Client: The target is a DUF1877 family protein from Bordetella, possibly a single domain of it.

Target sequence: MSLPNALFLARRDDAIDYVGGEGDAVRNLFEFGGITDLDLGNLYAIVTAQEFDFDQHELSPLQADADGELFELPEDLVAALADMDEADVQRIALEWSRTEELNCDEQDLIPLVQALASLARAAGGEDRVYFMQ

Starting nanobody, numbered sequentially: QVQLQESGGGLVQAGGSLRLSCAASGSISSINYMGWYRQAPGKEREFVAGISSGGSTRYADSVKGRFTISRDNDTVYLQMNSLKPEDTAVYYCAAAGFPFVTNERFFRYWGQGTQVTVSS

Consultant: Nothing here is measured in a lab, so every structure and every effect is a computed prediction.

Client: In the first round, is the binder's Tyr109 to Asn variant expected to keep, gain or lose binding?

Consultant: It is likely to lose binding. Tyr109, in CDR3, lies against the target's strand residue Glu31 and hydrogen-bonds to it. With Asn, the complex has no reliable predicted arrangement. Asn can form hydrogen bonds too, but probably lacks the reach and broad surface of the ring.

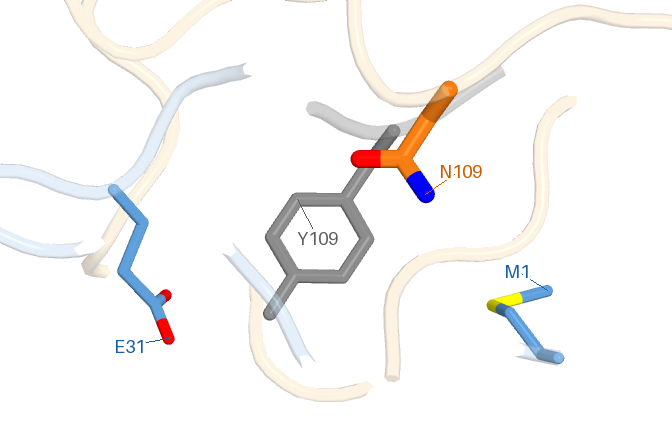
Tyr109 to Asn near target Met1 and Glu31, with the old side chain in gray, the new one in orange and target residues in blue. Dashes in these pictures mark polar contacts in a single prediction; the text counts only contacts that most of the models share.

Client: Is Phe106 to Tyr, also in CDR3, harmful or helpful to the complex?

Consultant: Very harmful, by the prediction. Phe106 nestles against the target's Ile35, Asp108 and Leu109, while the Tyr variant cannot be placed with confidence. The added hydroxyl may be too bulky or too polar for this largely greasy spot.

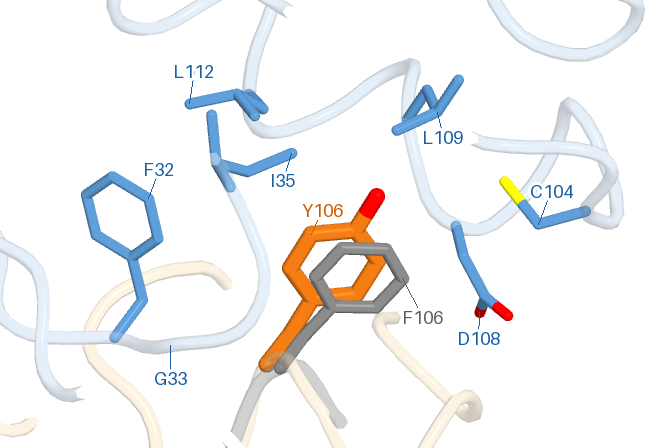
Phe106 to Tyr, overlaid on the parent's pose, with target Phe32, Ile35, Asp108, Leu109 and Leu112.

Client: Suppose I say that Phe107 to Asn would impair recognition of the target. True?

Consultant: Not true; recognition is predicted to improve. This CDR3 residue only grazes the target, at Ser2 before and at Ser2 and Gly33 afterward. Elsewhere, the binder's Asn103 takes over from Val101 against target Asp108, and its Arg105 loses a backbone-to-backbone hydrogen bond with target Gly34. These shifts do not clearly explain the gain. Asn107 joins the parent sequence.

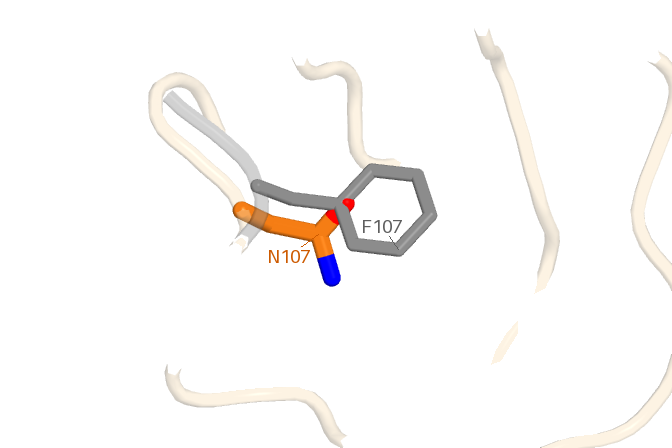
Phe107 to Asn, with no target residue close enough to be drawn.

Client: Is binding lost with Phe106 to Leu?

Consultant: Yes, predicted binding declines sharply. In the current parent, Phe106 touches the target's Ile35, Cys104, Asp108 and Leu109, and its backbone hydrogen-bonds to that of Gly33. Leu keeps the bond but no longer reaches Cys104 or Leu109. Taken with the Tyr result, this suggests the site needs a nonpolar side chain of just the right size and shape.

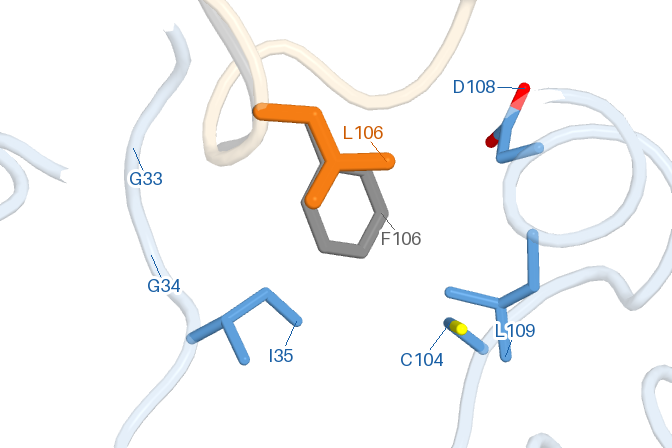
Phe106 to Leu, with target Gly33, Ile35, Cys104, Asp108 and Leu109.

Client: How would you tag a variant combining Ser30 to Arg, Ala96 to Arg and Thr102 to Leu: better, worse or tie?

Consultant: Worse, and by a wide predicted margin. In the parent, CDR1's Ser30 rests on target Leu29 and Glu31 and hydrogen-bonds to the latter. In CDR3, Ala96 skims Glu31 and Thr102 hydrogen-bonds to target Asp108. No dependable complex emerges for the variant. Two arginines could crowd Glu31, and Leu has no hydroxyl to offer Asp108, but the blame cannot be divided.

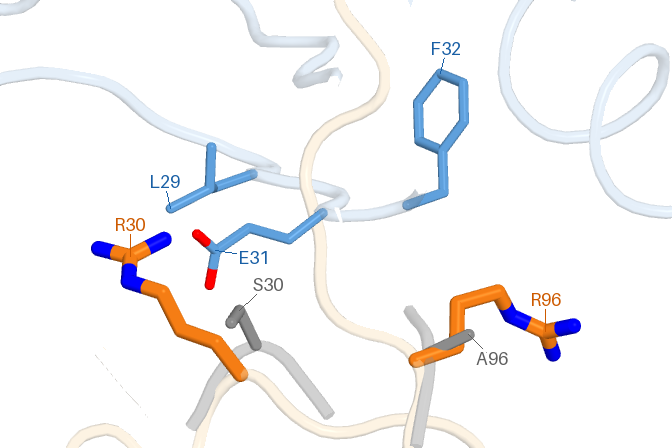
Ala96 to Arg and Ser30 to Arg, overlaid on the parent's pose, with target Leu29, Glu31 and Phe32.

Client: Does Arg105 to Lys strengthen or weaken the complex?

Consultant: Neither; the prediction is about the same. Arg105, in CDR3, hydrogen-bonds to the backbone of target loop residues Gly34 and Leu102 and leans on Leu102. Lys instead lies against Gly34, while its backbone bonds to target Ser2. Another long, positive side chain apparently serves, even with different contacts. The parent sequence keeps Arg.

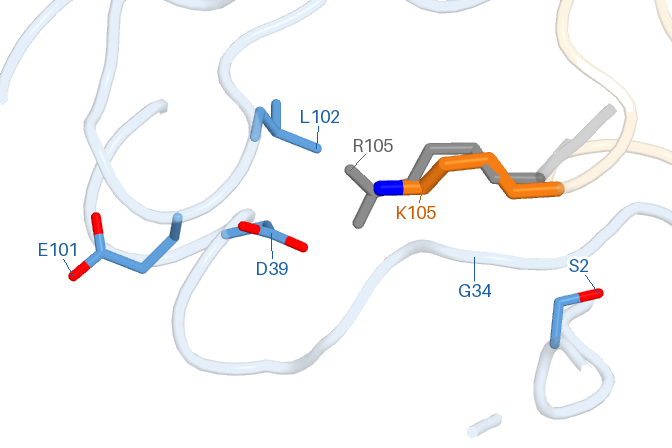
Arg105 to Lys, with target Ser2, Gly34, Asp39, Glu101 and Leu102.

Client: What is expected of Asn103 to Arg, Phe106 to Glu and Arg108 to Ile together: binding kept, gained or lost?

Consultant: A heavy loss is likely. In the parent, Asn103 contacts target Asp108, Phe106 fills its greasy site, and the binder's Arg108 lies across target Pro4, Glu31 and Phe32. The variant's placement is uncertain. Putting Glu among nonpolar residues and beside an aspartate is a plausible cause, though this round does not isolate it.

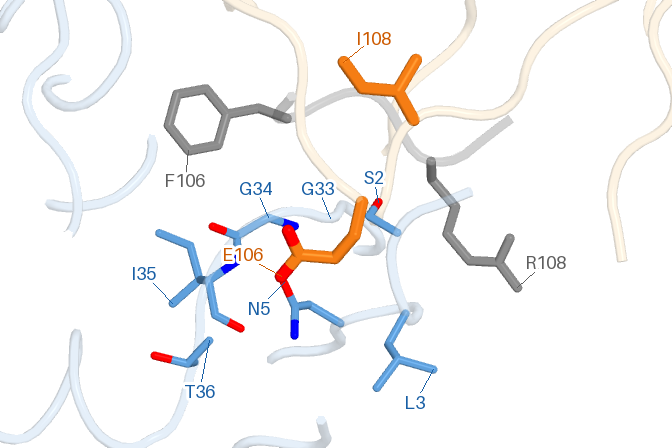
Phe106 to Glu and Arg108 to Ile, overlaid on the parent's pose, with target residues including Ser2, Gly33, Gly34 and Ile35.

Client: Are Gly97 to Gln, Thr102 to Ser and Arg105 to Thr, combined, harmful or helpful?

Consultant: They are predicted to be very harmful. The parent's Gly97, in CDR3, pairs its backbone with that of target Glu31, Thr102 bonds to target Asp108, and Arg105 reaches target Gly34 and Leu102. The variant finds no convincing fit. Gln might obstruct the close backbone approach and Thr is much shorter than Arg, but any of the three could contribute.

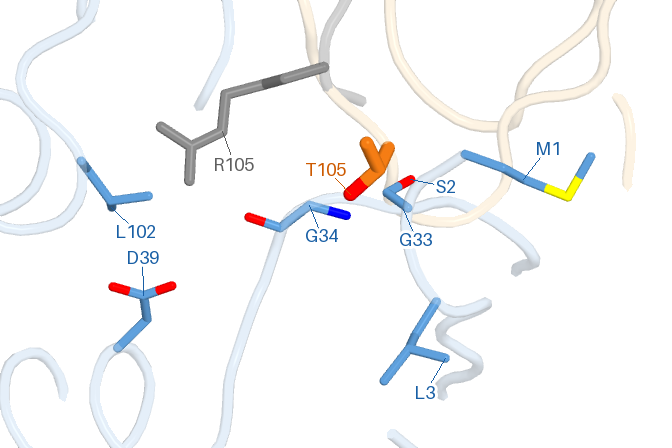
Arg105 to Thr, overlaid on the parent's pose, with target residues including Ser2, Gly34, Asp39 and Leu102.

Client: My next statement is that Asn103 to Leu would impair recognition. True?

Consultant: True, recognition is predicted to suffer badly. Asn103 sits against Asp108 on a target helix, and with Leu there the prediction settles on no trustworthy arrangement. A small polar amide probably suits that charged neighbor better than a hydrocarbon does.

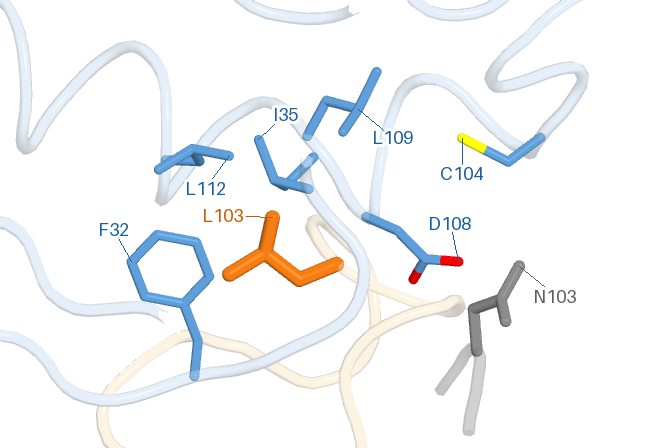
Asn103 to Leu, overlaid on the parent's pose, with target Phe32, Ile35, Cys104, Asp108, Leu109 and Leu112.

Client: Is binding lost with Ser30 to Gly?

Consultant: No, the prediction shows a gain. Ser30's contacts with target Leu29 and Glu31, hydrogen bond included, give way to a backbone-to-backbone hydrogen bond with Glu31. Having no side chain may let CDR1 approach the target strand in a better geometry. Gly30 enters the parent sequence.

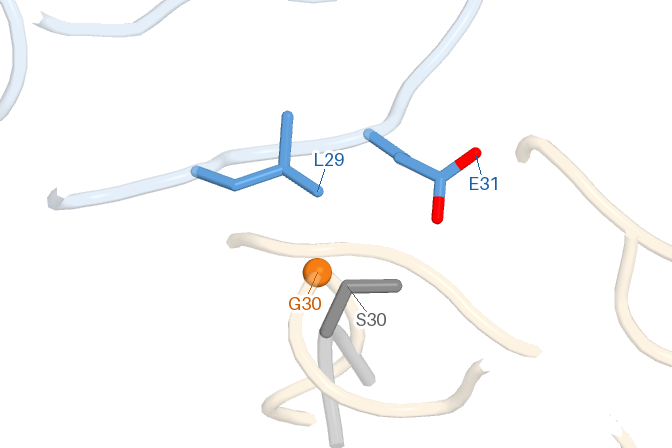
Ser30 to Gly, with target Leu29 and Glu31.

Client: Better, worse or tie for Phe98 to Leu, Asn107 to Phe and Arg108 to Ala together?

Consultant: Better, as predicted. In CDR3, Leu98 keeps Phe98's hydrophobic contacts with target Phe32, Pro111 and Leu112, but gives up Phe30 and Ala115. Ala108 still touches target Glu31 and Phe32, while the binder's Tyr109 takes over the contact with Pro4. Position 107 remains at the fringe. The binder's Val101 returns to target Asp108, and Arg105 regains its backbone pairing with Gly34. Smaller side chains may let the loop settle more snugly, though no single mutation can take the credit. All three are carried forward, which restores the original Phe107.

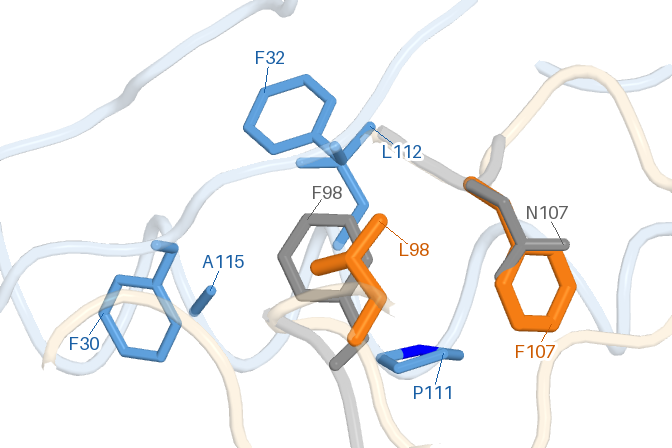
Phe98 to Leu and Asn107 to Phe, with target Phe30, Phe32, Pro111, Leu112 and Ala115.

Client: Does Gly30 to Trp strengthen or weaken the complex?

Consultant: It weakens the modelled complex greatly. Trp lies on target Asn28 and Leu29, but the backbone bond to Glu31 disappears. The binder's Val101 and Thr102 also lose their hold on target Asp108. Asn103 gains a hydrogen bond there and Leu98 reaches target Phe30, without making up the loss. The bulky ring seems to shift the whole interface.

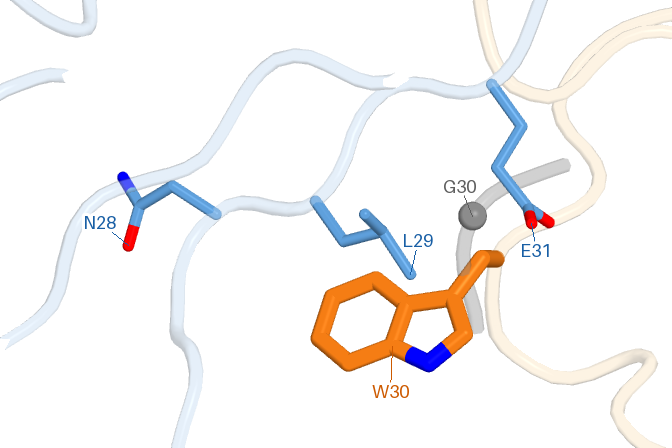
Gly30 to Trp, with target Asn28, Leu29 and Glu31.

Client: I would like to know whether Gly30 to Ser is expected to keep, gain or lose binding.

Consultant: It is likely to lose a great deal. Ser recovers its earlier contacts with target Leu29 and Glu31, but forfeits the backbone pairing with Glu31, and the binder's Val101 leaves target Asp108. Even a small side chain appears to cost more here than its contacts return.

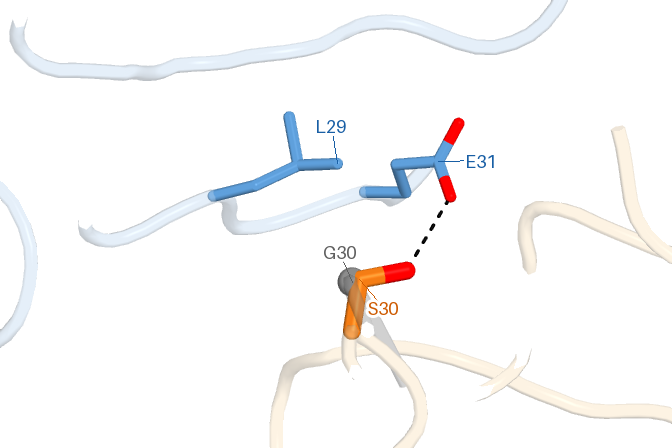
Gly30 to Ser, with target Leu29 and Glu31.

Client: Is the combination of Ser29 to Tyr, Gly30 to Arg and Ala108 to Thr harmful or helpful?

Consultant: Strongly harmful in the prediction. In CDR1, Tyr29 rests on target Leu29, which Ser only brushed, and Arg30 trades the backbone bond with Glu31 for a salt bridge. Leu98 picks up target Phe30. However, Thr108 makes no lasting contact where Ala touched Glu31 and Phe32, and Tyr109 no longer lies against target Pro4 or Glu31. The loss fits the other replacements of Gly30, although the three effects cannot be separated.

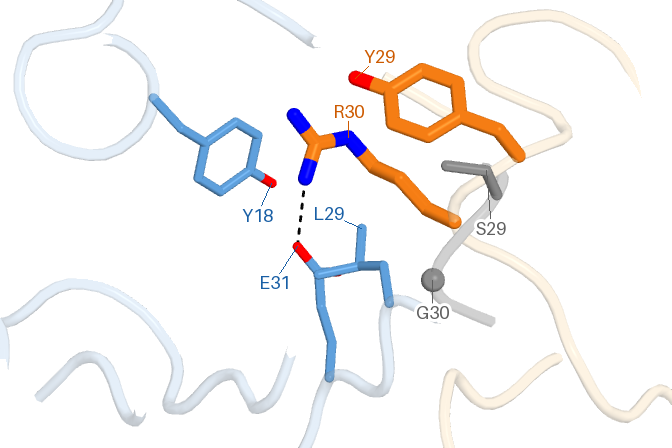
Gly30 to Arg and Ser29 to Tyr, with target Tyr18, Leu29 and Glu31.

Client: Arg105 to Ser would impair recognition. True?

Consultant: True, predicted recognition falls. Ser keeps the backbone pairing with target Gly34 but loses Arg's side-chain hydrogen bonds to the backbone of Gly34 and Leu102. The binder's Thr102 also drops a hydrogen bond to target Asp108. Since Lys was tolerated earlier, length or positive charge probably matters here.

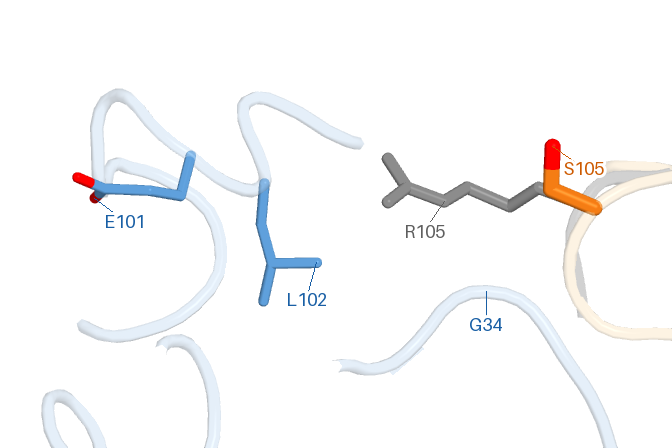
Arg105 to Ser, with target Gly34, Glu101 and Leu102.

Client: Which design is best overall?

Consultant: The parent sequence from the eleventh round. It differs from the start by Ser30 to Gly, Phe98 to Leu and Arg108 to Ala, and is predicted to bind far better, with a confidently modelled interface.

Its sequence is: QVQLQESGGGLVQAGGSLRLSCAASGSISGINYMGWYRQAPGKEREFVAGISSGGSTRYADSVKGRFTISRDNDTVYLQMNSLKPEDTAVYYCAAAGLPFVTNERFFAYWGQGTQVTVSS

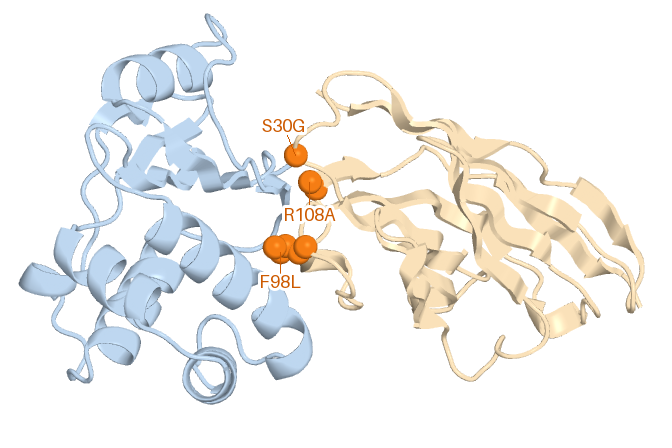
The final complex, with the target in pale blue, the binder in pale orange and side chains that differ from the start as orange spheres.

Client: What does this target want from a binder?

Consultant: The predictions favor close backbone contact with the target's Glu31, made by the binder's Gly30 and Gly97 and supported by the ring and hydrogen bond of Tyr109. They favor Phe at binder position 106, against target Ile35, Cys104, Asp108 and Leu109, and a hydrophobic residue at 98, against target Phe32, Pro111 and Leu112. Leu98 and the small Ala108 do well, though they are only tested as part of a group.

Around the target's Asp108, the favored arrangement is Val101 with the polar Thr102 and Asn103. Binder position 105 suits a long, positive side chain near target Gly34. The predictions argue against side chains at binder position 30, even one that forms a salt bridge, and against Tyr or Leu at 106, Leu at 103, and short replacements for Arg105 or Tyr109.